Client: The target is a putative toxin-antitoxin system toxin component, PIN family, from unclassified Bacteroidota.

Target sequence: MSVFRPRRFVLDTNVLISALLTPQGHSRQAFDKANRNGFLLHSEQTLAELEDVIHRERFDNYVTDAERARFLADVLAKSVFAAPSESVTACSDPDDDAFLELALAGEARFVVTGNLDDFPPSPWRGVSILAPAAFLEADLET

Starting nanobody: QVQLVESGGGLVQAGGSLRLSCAASGSLSIISIMGWYRQAPGKQRELVAAITSQGRTKYADSVKGRFTLSRDNAKNTVYLQMNSLKPEDTAVYYCNVDDKDDYWGQGTQVTVSS

Here is the predicted structure of the unmutated complex.
């Protein structure tokens, strides 16, 4: 029986930052699609990365401290936490393995990333790894 | 392996209240999502409300402000408090647990008379 149900989604750090910085971009639209259709997933590690990256000085000319705090609170309010137990070595940047570990722990069907070249070929162990534009076209109910 | 026990449905006058309960057997993981769906005759089953183990909720627009979903993790039980009921709320209400697999209750009838 196919019925719409809230799902769990992994959006990598760059997609989240891009959603904050570019309100009309594909990353923002992907963020909004995920939140309409379920909950974001985070682990302690991926949330710590988001908190580190969002506060970097290179963004000071684009967002205020108040905007950063509001966005972080919004992400937290929309997130389910999972505790990865399996180590994954599959991405060319080892720090991005955390998103695959999170997807396994949270049983997410989707990882959304703007940096597909860093990730293994999709699908990976039942996880669809998609750019924001492709995620916008994806059928979440099949 | 998860079994769901639903209770609390019935017949009520418009403007009244009902409280649905759904208890899940066994242990649920921290990623589990529990919730209620409903299906009126001739319509597709639709989400009413869902809640994570951390207390994050989603509600259908048609029930926001009238229905409140809560979850007791120690008992693996969710409660749907339905206030200000309308005839349009008449449906079979199904409990759902999404935890590795997808589990559904048998459904309980809610009938709201005008």

Consultant: Every structure and binding effect here is computed rather than measured.

Client: Numbering each chain sequentially, the first step combines I33P, K100S and D102L. Ile33 in CDR1 rests against the target's Arg8 and Phe39. In CDR3, Lys100 hydrogen-bonds through its backbone to the target's Glu107, and Asp102 salt-bridges the target's Arg5.

Consultant: This is a large predicted loss, leaving no reliable binding arrangement. Proline may distort CDR1 and leucine cannot form the salt bridge, but the three effects cannot be separated. The starting design remains the template, the best so far.

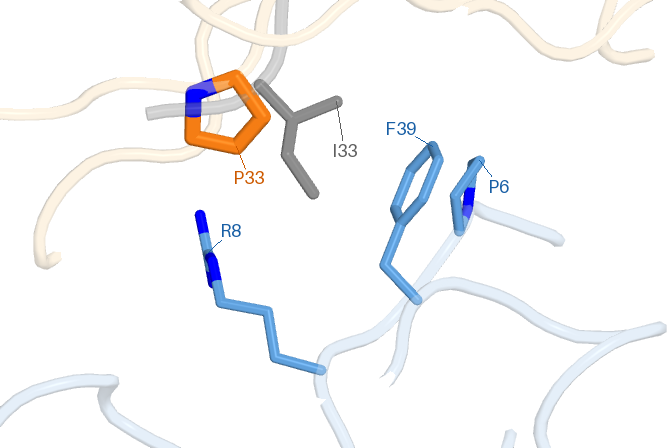
I33P is overlaid on the earlier pose near the target's Pro6, Arg8 and Phe39, with the old side chain gray, the new orange and target residues blue. The close-ups each come from a single predicted structure, whose polar contacts are dashed; the description keeps to bonds found in a majority of the models.

Client: What about T57N? Thr57 in CDR2 only grazes the target's Phe39.

Consultant: It is predicted to be advantageous and joins the template. Asn57 grazes the same residue, so the contacts don't explain the gain.

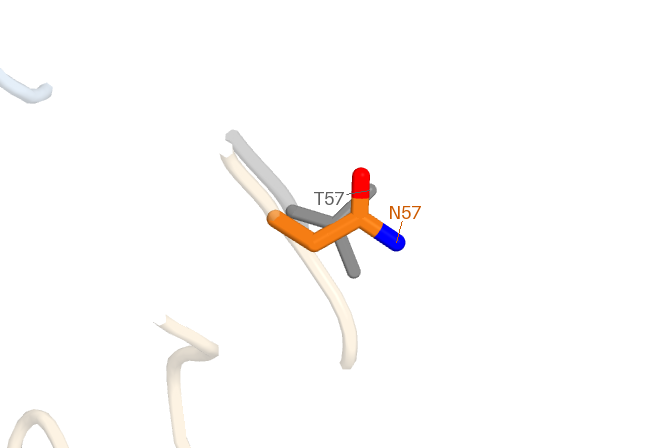
T57N is shown with no target residue close enough to draw.

Client: And T52A, N96Y and D98E? Thr52 in CDR2 sits against the target's Phe39 and Val80. In CDR3, Asn96 brushes the target's Arg5, while Asp98 holds the target's Arg8 by a salt bridge and a backbone hydrogen bond.

Consultant: Together they are predicted to be very damaging, and no convincing complex emerges. Glutamate keeps the charge, so its extra length, tyrosine's bulk or alanine's reduced packing could be responsible.

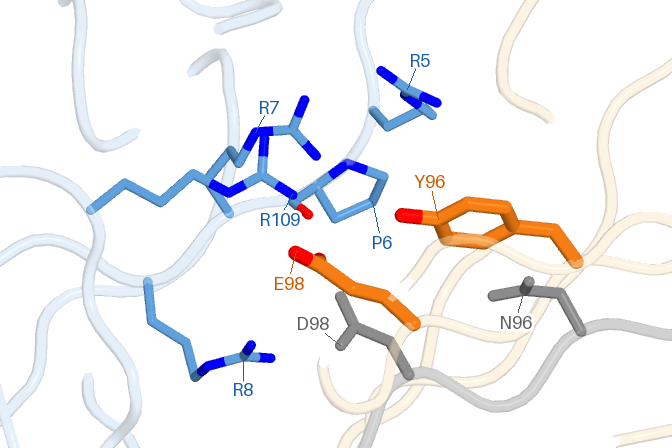
D98E and N96Y appear with the target's Arg5, Pro6, Arg7, Arg8 and Arg109.

Client: How do S32N, T52V and D102G fare? Ser32 in CDR1 skims the target's Arg8, Thr52 meets its Phe39 and Val80, and Asp102 pairs with its Arg5.

Consultant: The predicted loss is large, with the binder's placement uncertain. Valine keeps threonine's shape without its hydroxyl, and glycine removes a charge, but neither can be singled out.

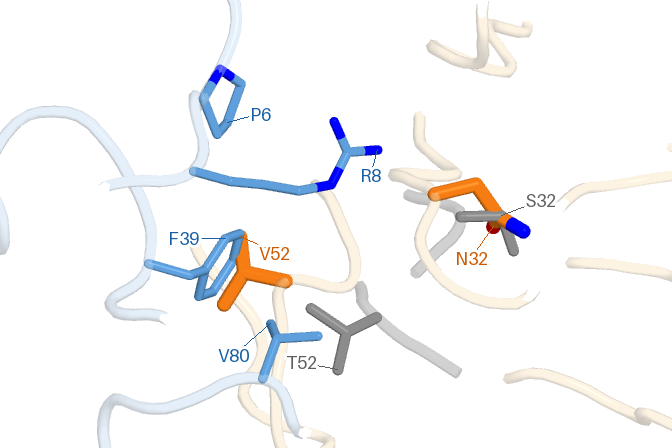
T52V and S32N are overlaid on the earlier pose beside the target's Pro6, Arg8, Phe39 and Val80.

Client: Suppose those same residues, with the same contacts, undergo S32M, T52D and D102L.

Consultant: That too is predicted to be severely damaging, with no dependable pose. Aspartate beside the target's hydrophobic Phe39 and Val80 is one plausible cause among three.

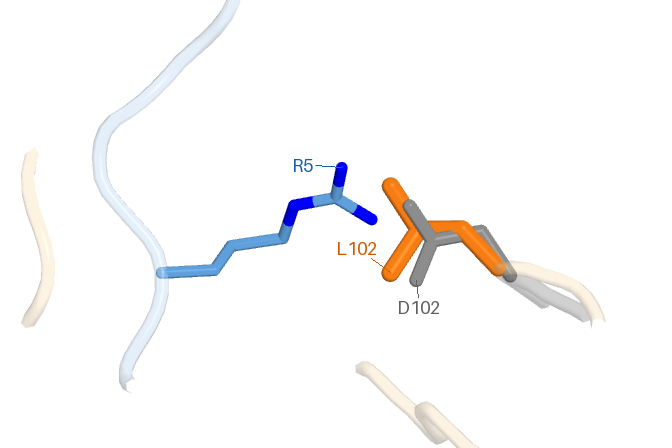
D102L is overlaid on the earlier pose near the target's Arg5.

Client: What does R56E do? Arg56 in CDR2 lies against the target's Phe39 and Ala77, hydrogen-bonding to the backbone of its Leu76 and Ala77.

Consultant: It brings a large predicted loss. Glu56 still touches the target's Phe39 and Ala77 and reaches Lys78, but both hydrogen bonds vanish, as does one from the binder's Gln54 to the target's Phe81. Those backbone groups probably need a hydrogen-bond donor, which glutamate's side chain lacks.

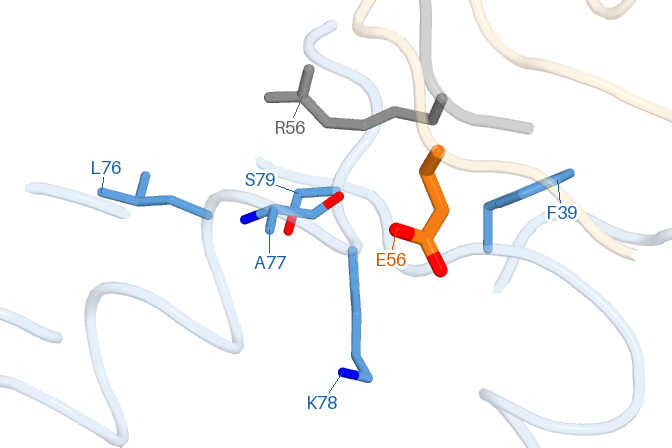
R56E appears with the target's Phe39, Leu76, Ala77, Lys78 and Ser79.

Client: What about S32Q alone, where serine has just that faint contact with the target's Arg8?

Consultant: It is predicted to be highly damaging. Gln32 makes the same faint contact, so the interface offers no clear explanation.

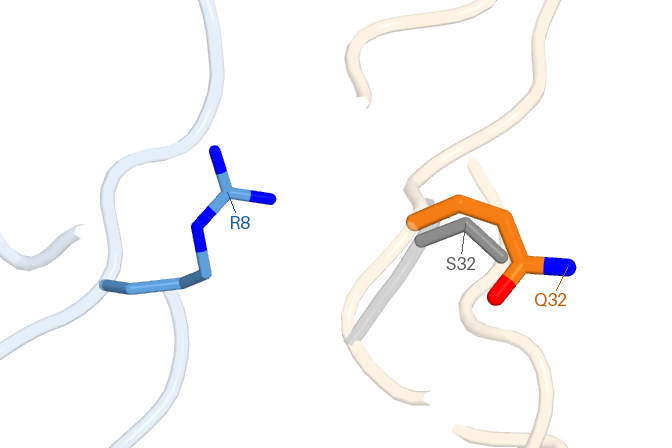
S32Q is shown beside the target's Arg8.

Client: Consider I31L, Q54T and D102N. Ile31 in CDR1 nestles among the target's Arg8, Ala82, Gly106 and Glu107, its backbone bonded to Arg8. Gln54 touches the target's Val80 and Phe81, hydrogen-bonding to the latter's backbone. Asp102 pairs with the target's Arg5.

Consultant: A large predicted loss follows, without a trustworthy pose. Leucine branches differently and threonine may be too short to reach that backbone, though no change is isolated.

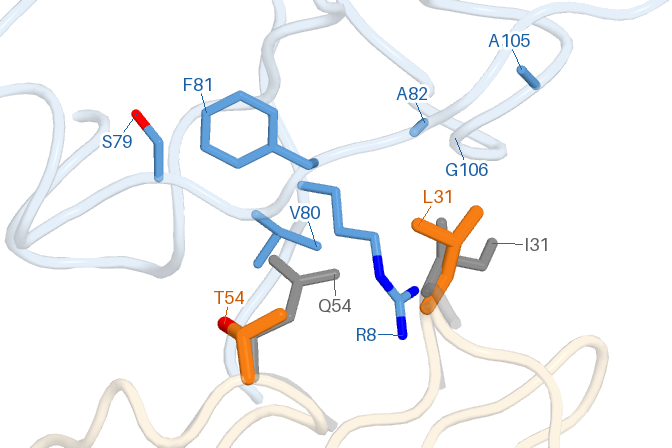
I31L and Q54T appear with the target's Arg8, Ser79 to Ala82, Ala105 and Gly106.

Client: And S32Y, replacing the serine at the edge of the target's Arg8?

Consultant: Tyrosine is predicted to be very damaging, and the binder finds no clear placement. Every replacement here is larger than serine, so the loop may need a small residue.

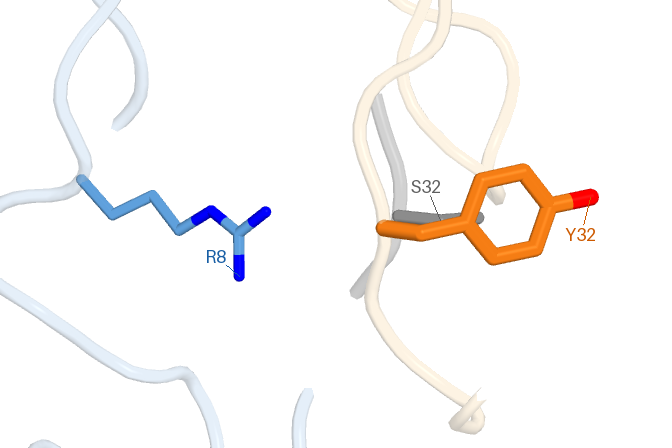
S32Y is shown near the target's Arg8.

Client: What happens with D98N? Asp98 has the salt bridge and backbone hydrogen bond to the target's Arg8.

Consultant: The predicted loss is large. Asn98 hydrogen-bonds to that arginine, but the salt bridge is gone. The two side chains are nearly the same size, so the negative charge probably matters.

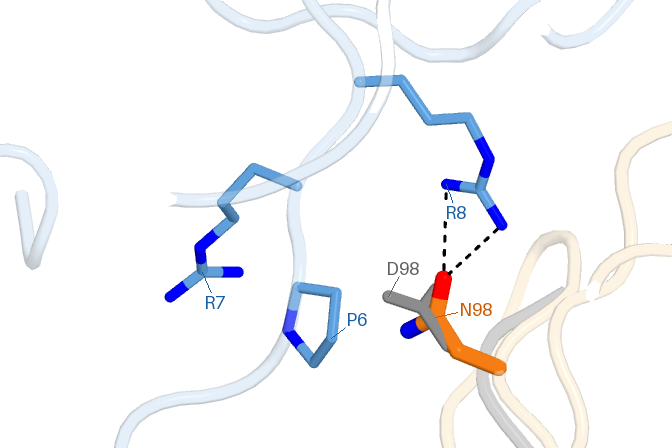
D98N appears with the target's Pro6, Arg7 and Arg8.

Client: How about I31V, R56N and D102N? Ile31 sits by the target's Arg8, Ala82, Gly106 and Glu107, Arg56 bonds to the backbone of its Leu76 and Ala77, and Asp102 salt-bridges its Arg5.

Consultant: This is a predicted gain, and all three enter the template. Val31 keeps the backbone bond, touching the target's Val80 in place of Glu107. Asn56, whose amide can donate hydrogen bonds, retains the one to the target's Ala77. Asn102 hydrogen-bonds to the target's Arg5, and the binder's Asp98 now salt-bridges both Arg5 and Arg8, perhaps compensating for the lost charge. No single change earns the credit, but D102N evidently need not be harmful.

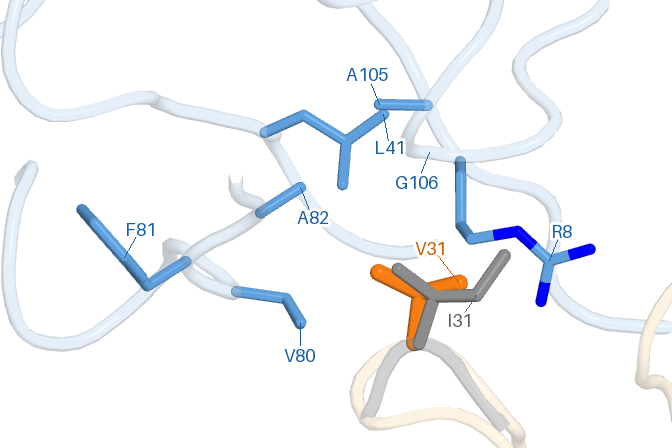
I31V appears with the target's Arg8, Leu41, Val80 to Ala82, Ala105 and Gly106.

Client: What of T52V, D98K and N102S? Thr52 contacts the target's Phe39 and Val80, Asp98 bridges both arginines, and Asn102 bonds to one of them, Arg5.

Consultant: They are predicted to be severely damaging. The binder adopts another pose, with Val52 against the target's Tyr62, Lys98 against its Arg58, and Ser102 making no lasting contact. Lysine would plausibly repel the original arginine pair, though the other changes may contribute.

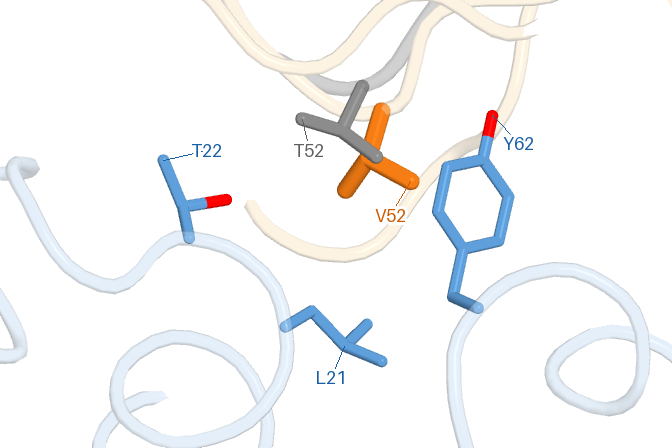
T52V is shown by the target's Leu21, Thr22 and Tyr62, with the old binder overlaid on the new pose.

Client: And D99T? Asp99 in CDR3 has no consistent contact with the target.

Consultant: It gives a predicted gain and is carried forward. Thr99 brushes the target's Glu107, which also gains a hydrogen bond from the binder's Ser29 and packing from Val31. The binder's Asn56 adds a bond to the target's Ser79 backbone. Removing a negative charge near that glutamate may relieve repulsion.

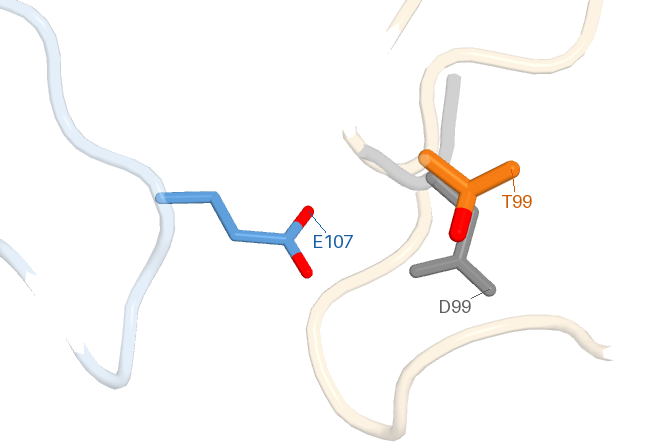
D99T appears beside the target's Glu107.

Client: What about reverting with N57T? Asn57 only skims the target's Phe39.

Consultant: That is a predicted loss, so asparagine stays. Thr57 skims the same residue, while the binder's Trp104 loses contact with the target's Arg5. The preference agrees with the earlier step, but its cause remains unclear.

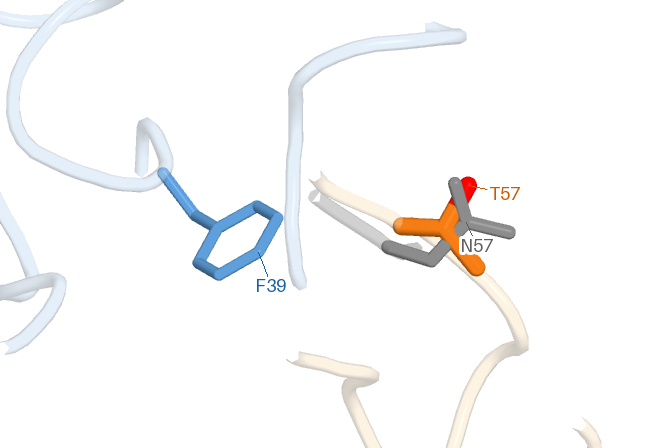
N57T is shown near the target's Phe39.

Client: How do S29D, T52V and K100G do? Ser29 and the Lys100 backbone both hydrogen-bond to the target's Glu107, and Thr52 lies on its Phe39 and Val80.

Consultant: The result is a large predicted loss and a different pose. Asp29 bonds to the target's Asn14, Val52 meets its Thr22 and Tyr62, and Gly100 grazes its Arg58. Repulsion between Asp29 and the target's Glu107 could contribute, but the changes are confounded.

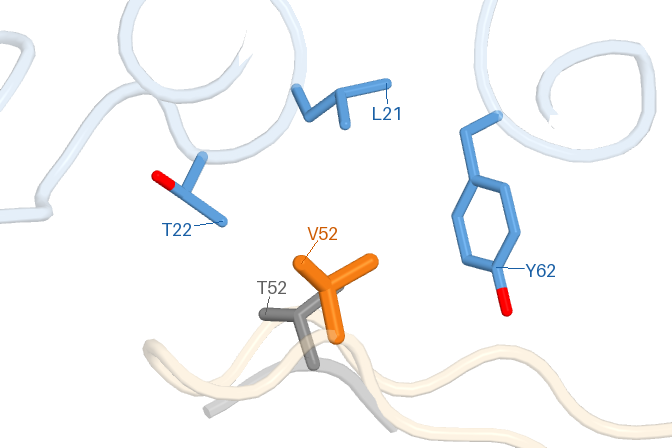
T52V appears with the target's Leu21, Thr22 and Tyr62, the old binder superimposed on the new pose.

Client: And I30F? Ile30 in CDR1 lightly touches the target's Val80 and Phe81.

Consultant: It is predicted to be tolerated, with essentially no difference, so the template keeps isoleucine. Phe30 only brushes the target's Phe81, suggesting a peripheral position where a ring adds little.

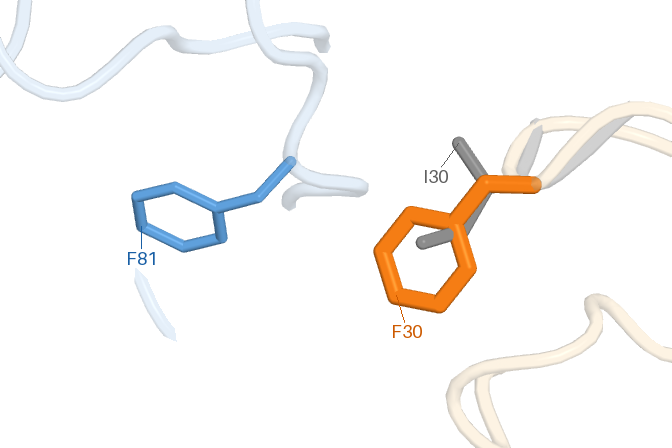
I30F is shown beside the target's Phe81.

Client: What about D98L? Asp98 salt-bridges the target's Arg5 and Arg8.

Consultant: Leucine is predicted to be very damaging. The backbones of Leu98 and Thr99 hydrogen-bond to the target's Arg8, but both salt bridges disappear, as does the binder's Ile33 contact with Arg8. As with asparagine, the missing charge is the likely cause.

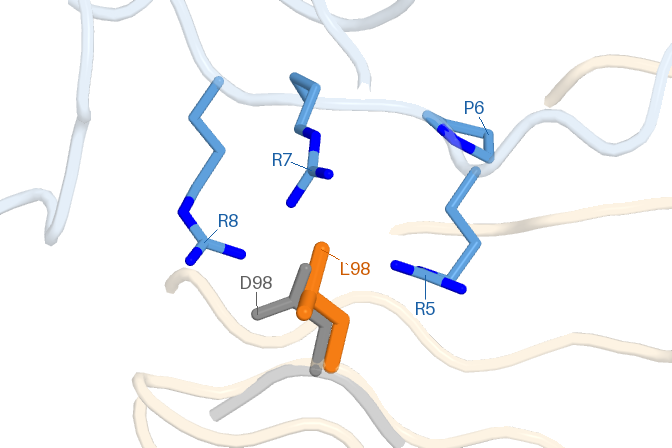
D98L appears with the target's Arg5, Pro6, Arg7 and Arg8.

Client: Which design is best overall?

Consultant: The template carrying I31V, R56N, T57N, D99T and D102N, a large predicted gain over the start, with a confidently modelled interface.

Its sequence: QVQLVESGGGLVQAGGSLRLSCAASGSLSIVSIMGWYRQAPGKQRELVAAITSQGNNKYADSVKGRFTLSRDNAKNTVYLQMNSLKPEDTAVYYCNVDTKDNYWGQGTQVTVSS

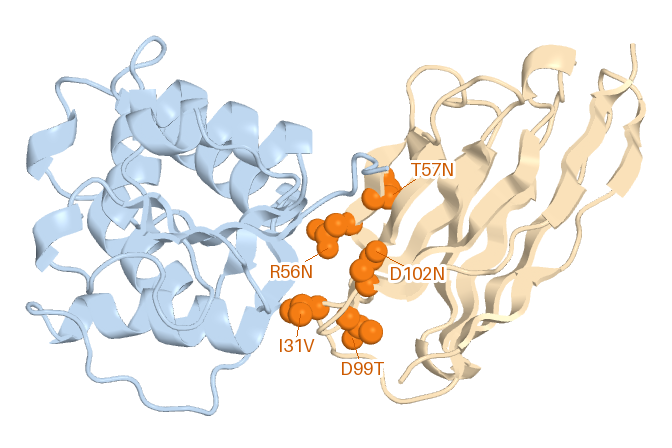
The whole complex shows the target in pale blue, the binder in pale orange and the changed side chains as orange spheres.

Client: So what does this target want?

Consultant: The predictions favor aspartate at binder position 98, pairing with the target's Arg5 and Arg8, while neutral Asn102 suffices beside Arg5. They favor hydrogen-bond donors at binder positions 54, 56 and 58, facing the target's backbone at Phe81, Ala77 and Ser79, and Asn35 and Gly38, respectively.

Compact, branched Val31, Ile33 and Thr52 on the binder cover the target's Arg8, Phe39 and Val80, although Thr52 is only ever changed in combination. The framework's Tyr37, Arg45, Leu47 and Trp104, never varied, cradle the target's Val3 to Pro6. Around the target's Glu107, the binder's Ser29, Lys100 and uncharged Thr99 fit well, and Asn57 is preferred for unclear reasons.

The predictions argue against enlarging the binder's Ser32, removing the charge at 98, or placing an acid at 56 or 99.